# Reading a nanobody interface, mutation by mutation

Target, an LXG domain-containing protein from Planococcus halotolerans: MTGLEELNKKLSDLQSNANSISGQNSVPLNELFTRKFMESNTKGFTDISSFFDASPFVLEKQEDLNSIPADELDIYVSKNTLFNSWKEMLSKAGSEWTVKQLGL

Starting nanobody: QVQLQESGGGLVQAGGSLRLSCAASGNTSNINLMGWYRQAPGKERELVASILNDGRTKYADSVKGRFTISRDNAKNTVYLQMNSLKPEDTAVYYCAALVFFDDEGDITGLTYRIYWGQGTQVTVSS

The site combines a target strand, N25 to P28, with helical surfaces around L65 and from W86 to L102. The nanobody's CDR3 loop runs along the strand and reaches both surfaces, while CDR1 and CDR2 meet the region around target S95 and V99.

All structures and binding outcomes here are computed, and none is measured. Each variant mutates the baseline, the best design so far. Numbering is sequential along each chain, with no antibody scheme.

## 1. D106E + I107P

In CDR3, D106 hydrogen-bonds to target N66, while I107 rests against target L65 and W86 and bonds to N66 through its backbone. What happens when both change?

Prediction: The variant comes out behind. Both new residues only graze the target. Proline lacks a backbone NH and reaches less far, which may explain the loss.

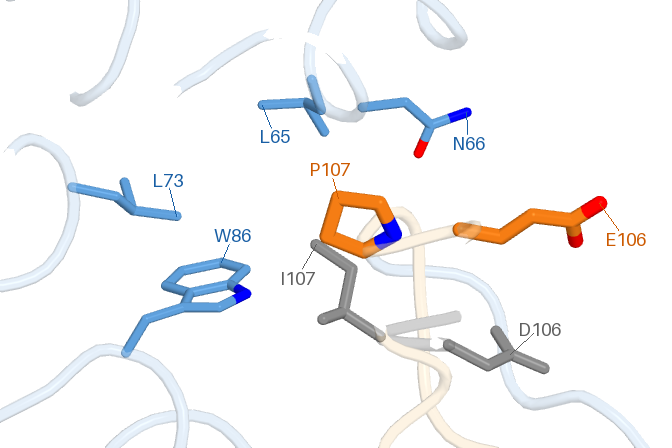
I107P + D106E near target L65, N66 and W86, with old side chains gray, new ones orange and target residues blue. Here and below, any dashes link polar atoms that lie close in one sampled model; the discussion ignores those that don't recur across predictions.

## 2. F101I + D102W

F101 has no steady partner, and D102 brushes target K87. How do isoleucine and tryptophan fare at these CDR3 positions?

Prediction: This is a better predicted binder and becomes the baseline. W102 lies against target K87, L90 and S91, while I101 remains free. The broad ring plausibly buries helix surface, though the mutations are not tested separately.

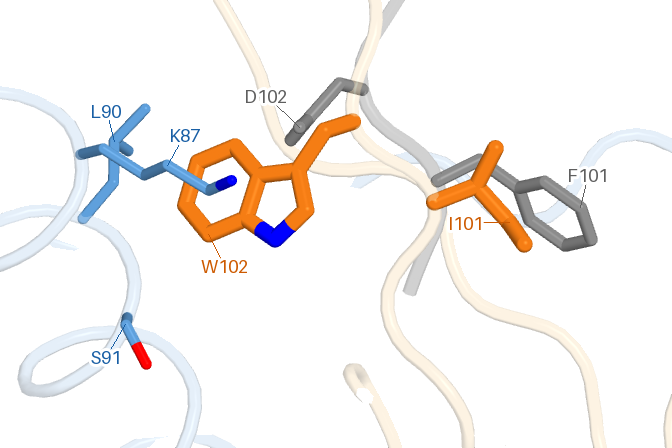
D102W + F101I with target K87, L90 and S91.

## 3. N53F + T111S

N53 in CDR2 grazes target S95, and T111 skims target N25 and S26. Does enlarging one and shrinking the other matter?

Prediction: The result is about level, so the baseline stays. F53 settles against S95 with no evident net gain, and S111 remains peripheral.

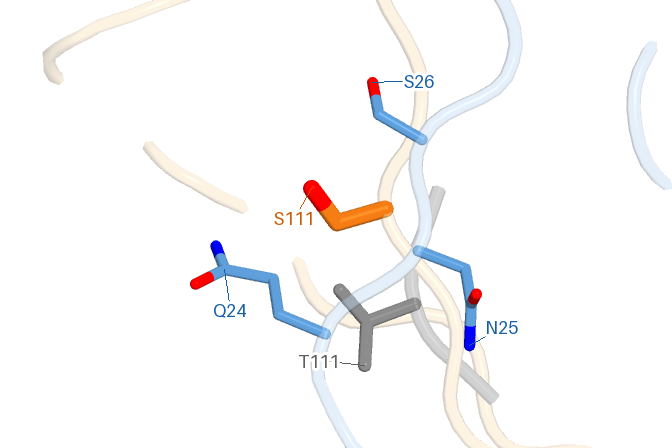
T111S beside target Q24, N25 and S26.

## 4. N53Y + T108I

N53 lies at the edge of target S95. T108 contacts target Q62 and L65, with a backbone hydrogen bond to Q62. What do larger replacements do?

Prediction: The variant falls far behind. Y53 meets S95, I108 shifts to target E63 and N66, and the hydrogen bonds from binder positions 106 and 108 disappear. Since the previous variant tolerates a ring at 53, suspicion falls on I108.

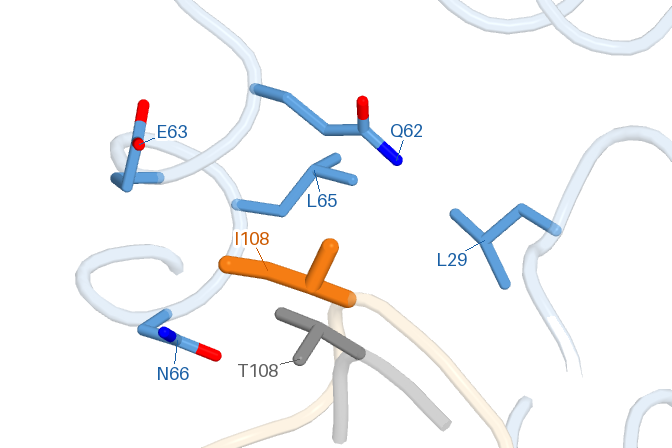
T108I among target Q62, E63, L65 and N66.

## 5. D106E + T108N

Can other polar residues replace D106, bonded to target N66, and T108, seated against target Q62 and L65?

Prediction: The pair makes a poorer predicted binder. Both hydrogen bonds go, and N108 brushes several residues without settling. Threonine's compact shape may matter more than polarity alone.

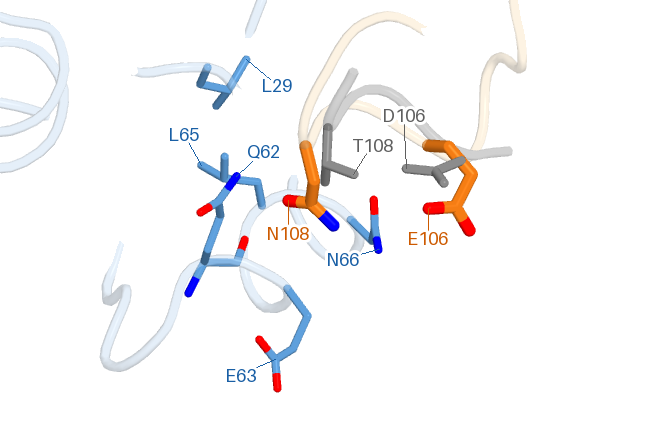
T108N + D106E near target Q62, L65 and N66.

## 6. L52V + Y112D

L52 in CDR2 lightly touches target S95 and V99. Y112 pairs backbone to backbone with target N25 and lies against target V27 and W97. How do valine and aspartate compare?

Prediction: They come out far behind, with no reliable bound structure. Replacing a ring with a charge beside nonpolar residues is the likelier cause.

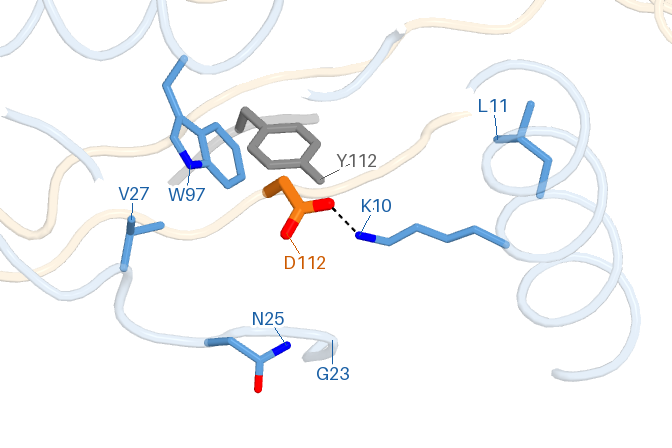
Y112D with target N25, V27 and W97.

## 7. L52Y + I114V

L52 skims target S95 and V99, while I114 in CDR3 contacts target L7. What follows from growing the first and trimming the second?

Prediction: The baseline stays ahead. Y52 lies against target T98 and V99, and V114 meets target L11 and L14 instead. These contacts do not explain the decline.

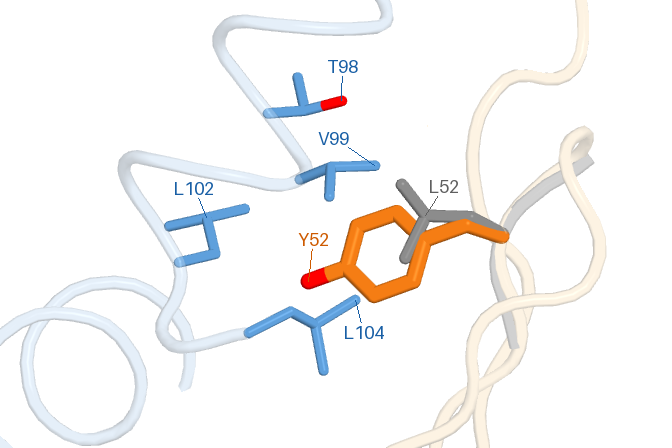
L52Y near target T98 and V99, with the old binder laid onto the new pose.

## 8. I107T + G109L

I107 nestles against target L65 and W86, and G109 passes close to target V27, P28, L29 and L90. What if bulk moves from 107 to 109?

Prediction: Modelled binding weakens. T107 loses the hydrophobic packing, L109 presses on target L29 and Q62, and binder T108 loses its bond to Q62. Polarity at 107 or crowding at 109 could be responsible.

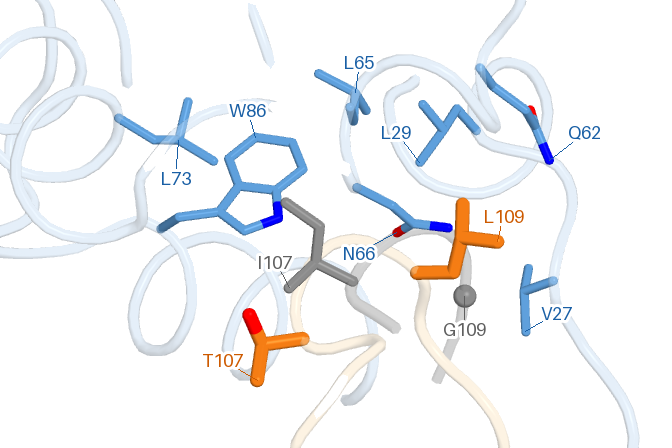
I107T + G109L among target L29, Q62, L65 and W86.

## 9. K58T + F100V

K58 in CDR2 leans on target L104, and F100 in CDR3 covers target G94. Can smaller residues serve?

Prediction: This is a much poorer predicted binder, without a dependable placement. Glycine leaves an open patch of helix that a ring may cover better than valine, although K58T could contribute.

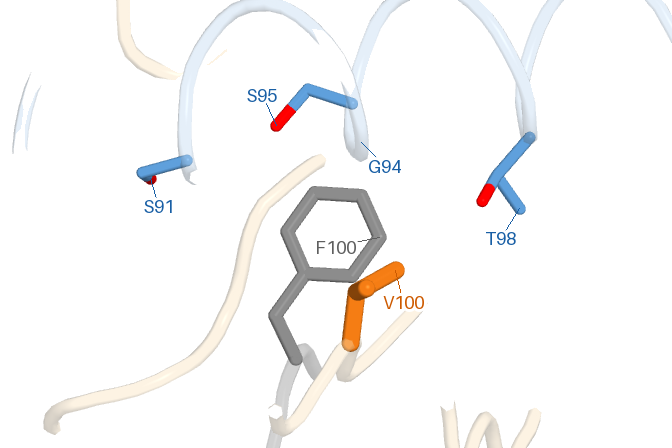
F100V near target S91, G94 and S95.

## 10. I107F + G109V

I107 contacts target L65 and W86, and G109 skirts the target strand. How does enlarging both play out?

Prediction: The variant comes out behind. F107 keeps both partners and adds target A70 and L73, and V109 meets target S26, but binder T108 leaves L65. The added bulk may displace the loop.

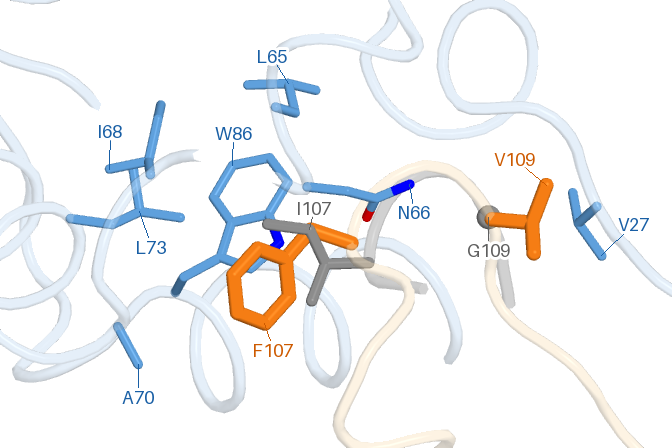
I107F + G109V with target V27, L65, A70, L73 and W86.

## 11. K58I + I107V

K58 rests on target L104, and I107 on target L65 and W86. What do two branched hydrophobic replacements change?

Prediction: The variant roughly ties, and the baseline is kept. I58 meets target L102, while V107 preserves the packing and backbone bonds, suggesting that a similar shape suffices. Binder D106 loses its bond to target N66 without apparent cost.

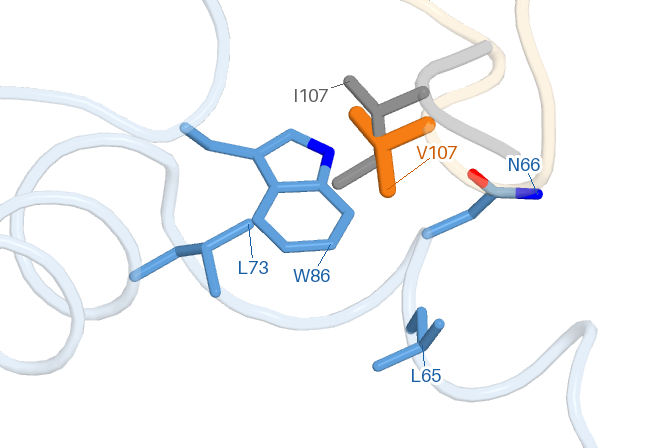
I107V beside target L65, N66 and W86.

## 12. R56S + I114T

R56 in CDR2 forms a salt bridge with target E96, close to the like charge of target K92. I114 touches target L7. What about small polar residues at both?

Prediction: They leave the variant behind. Neither finds a steady partner. The salt bridge is the likelier loss, since the L7 contact also vanishes in variants that tie.

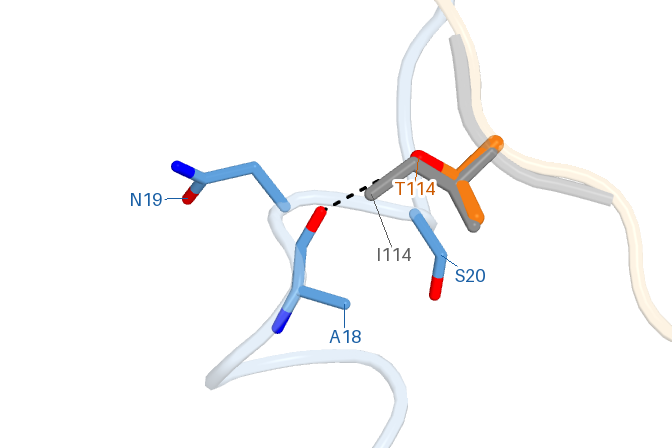
I114T near target A18, N19 and S20, with the old binder laid onto the new pose.

## 13. F100N + L110T

F100 covers target G94. L110 pairs with the backbone of target V27 and contacts target L32. How do polar side chains fare here?

Prediction: The variant trails by a wide margin, and its position on the target is uncertain. Removing hydrophobic surface at both places probably undermines CDR3, but their shares cannot be separated.

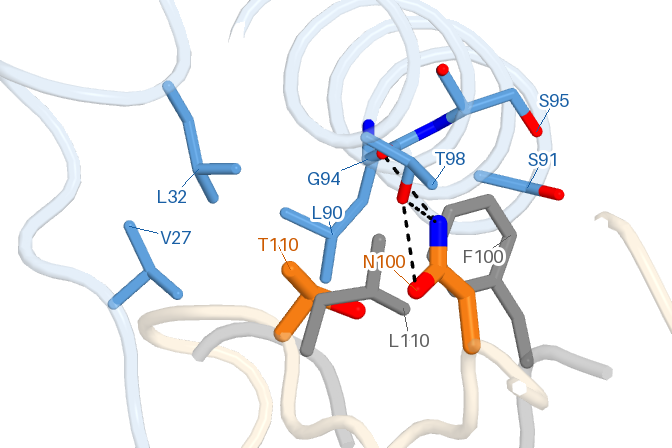
L110T + F100N with target V27, L32 and G94.

## 14. T108I + Y112D

T108 sits against target Q62 and L65, and Y112 against target N25, V27 and W97. What results from combining these mutations?

Prediction: A far poorer predicted binder emerges, with no trustworthy docked arrangement. Each mutation has already appeared in a large decline, so both remain suspect.

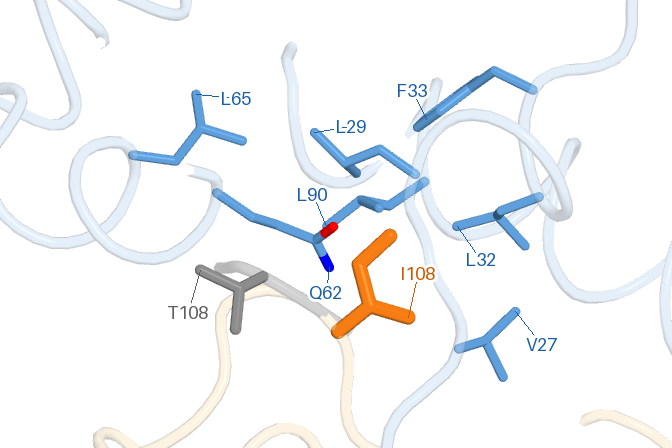
T108I near target L29, Q62 and L65.

## 15. G105D + T111K

G105 grazes target N66, and T111 brushes target N25 and S26. What does charge do at these CDR3 margins?

Prediction: The variant comes out ahead and becomes the baseline. Both residues still touch only lightly, and binder D106 loses its bond to N66. The contacts offer no explanation for the gain.

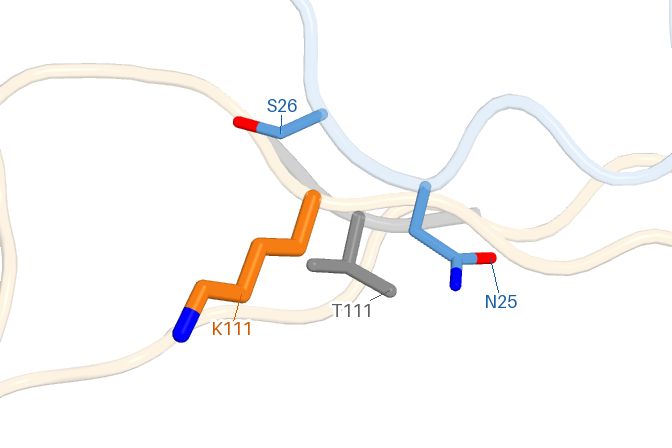
T111K beside target N25 and S26.

## 16. L98Q + G109A

Binder L98, in CDR3, just reaches target T98, while G109 skims the target from S26 to L29. What do an amide and a methyl group bring?

Prediction: The pair pulls ahead and is carried forward. The binder shifts, and Q98 packs against and hydrogen-bonds to target T98, which binder N32 and L33 release. A109 touches only lightly. The amide plausibly suits threonine's hydroxyl, but neither mutation is isolated.

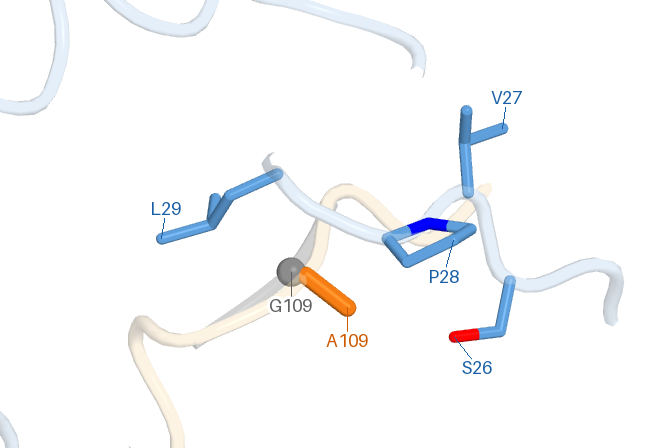
G109A beside target S26, V27, P28 and L29.

## 17. I101L + Y112F

I101 now contacts target Q24, and Y112 lies against target N25, V27 and W97. Do close chemical relatives behave differently?

Prediction: The two designs are about even, so the baseline stands. L101 still meets Q24, while F112 keeps the backbone pairing and packing and adds target L11. The tyrosine hydroxyl appears dispensable.

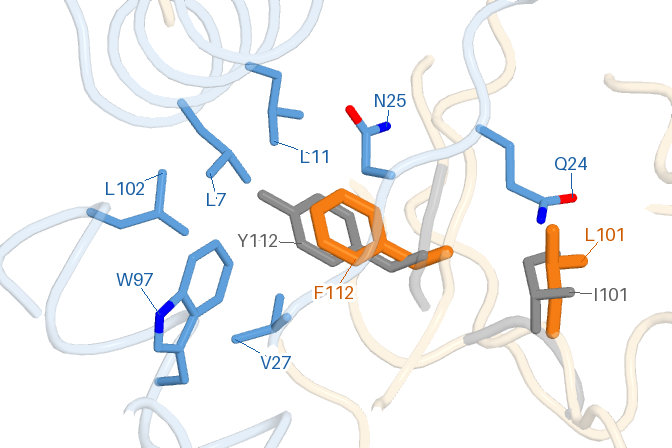
Y112F + I101L with target L11, Q24, N25, V27 and W97.

## The resulting design

Variant 16 is the best overall, carrying L98Q + F101I + D102W + G105D + G109A + T111K. It comes out far ahead of the start in the prediction, with a confidently modelled interface.

Final sequence: QVQLQESGGGLVQAGGSLRLSCAASGNTSNINLMGWYRQAPGKERELVASILNDGRTKYADSVKGRFTISRDNAKNTVYLQMNSLKPEDTAVYYCAAQVFIWDEDDITALKYRIYWGQGTQVTVSS

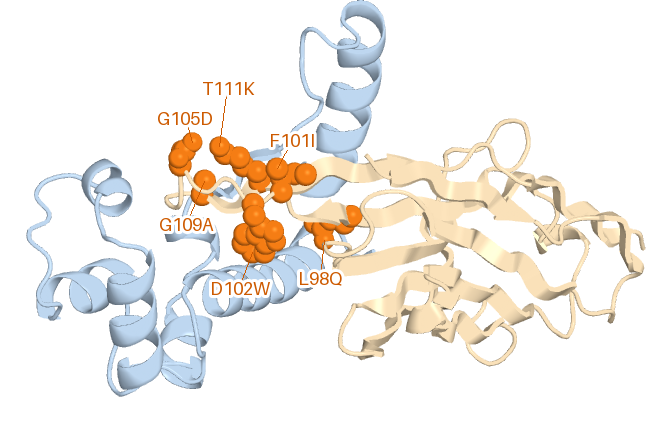
The final complex, target pale blue and binder pale orange, with side chains that differ from the start as orange spheres.

## What this target wants

The predictions favor a CDR3 that pairs with the target strand while covering nearby helices. Binder L110 and Y112 bond to the backbones of target V27 and N25, with leucine against target L32 and a ring, tyrosine or phenylalanine, against target W97. Rings at binder 100 and 102 cover target G94 and the K87, L90 and S91 patch. Isoleucine or valine at 107 suits target L65 and W86, alongside threonine at 108 and a small residue at 109.

Favored polar partners are binder Q98 for target T98 and binder R56 for target E96. Charges at binder 105 and 111 accompany a gain, for unclear reasons.

The predictions argue against aspartate at binder 112, small replacements at 100, threonine at 110, isoleucine or asparagine at 108, bulk at 109, and proline, threonine or phenylalanine at 107. Because every variant pairs two mutations, each preference remains an inference.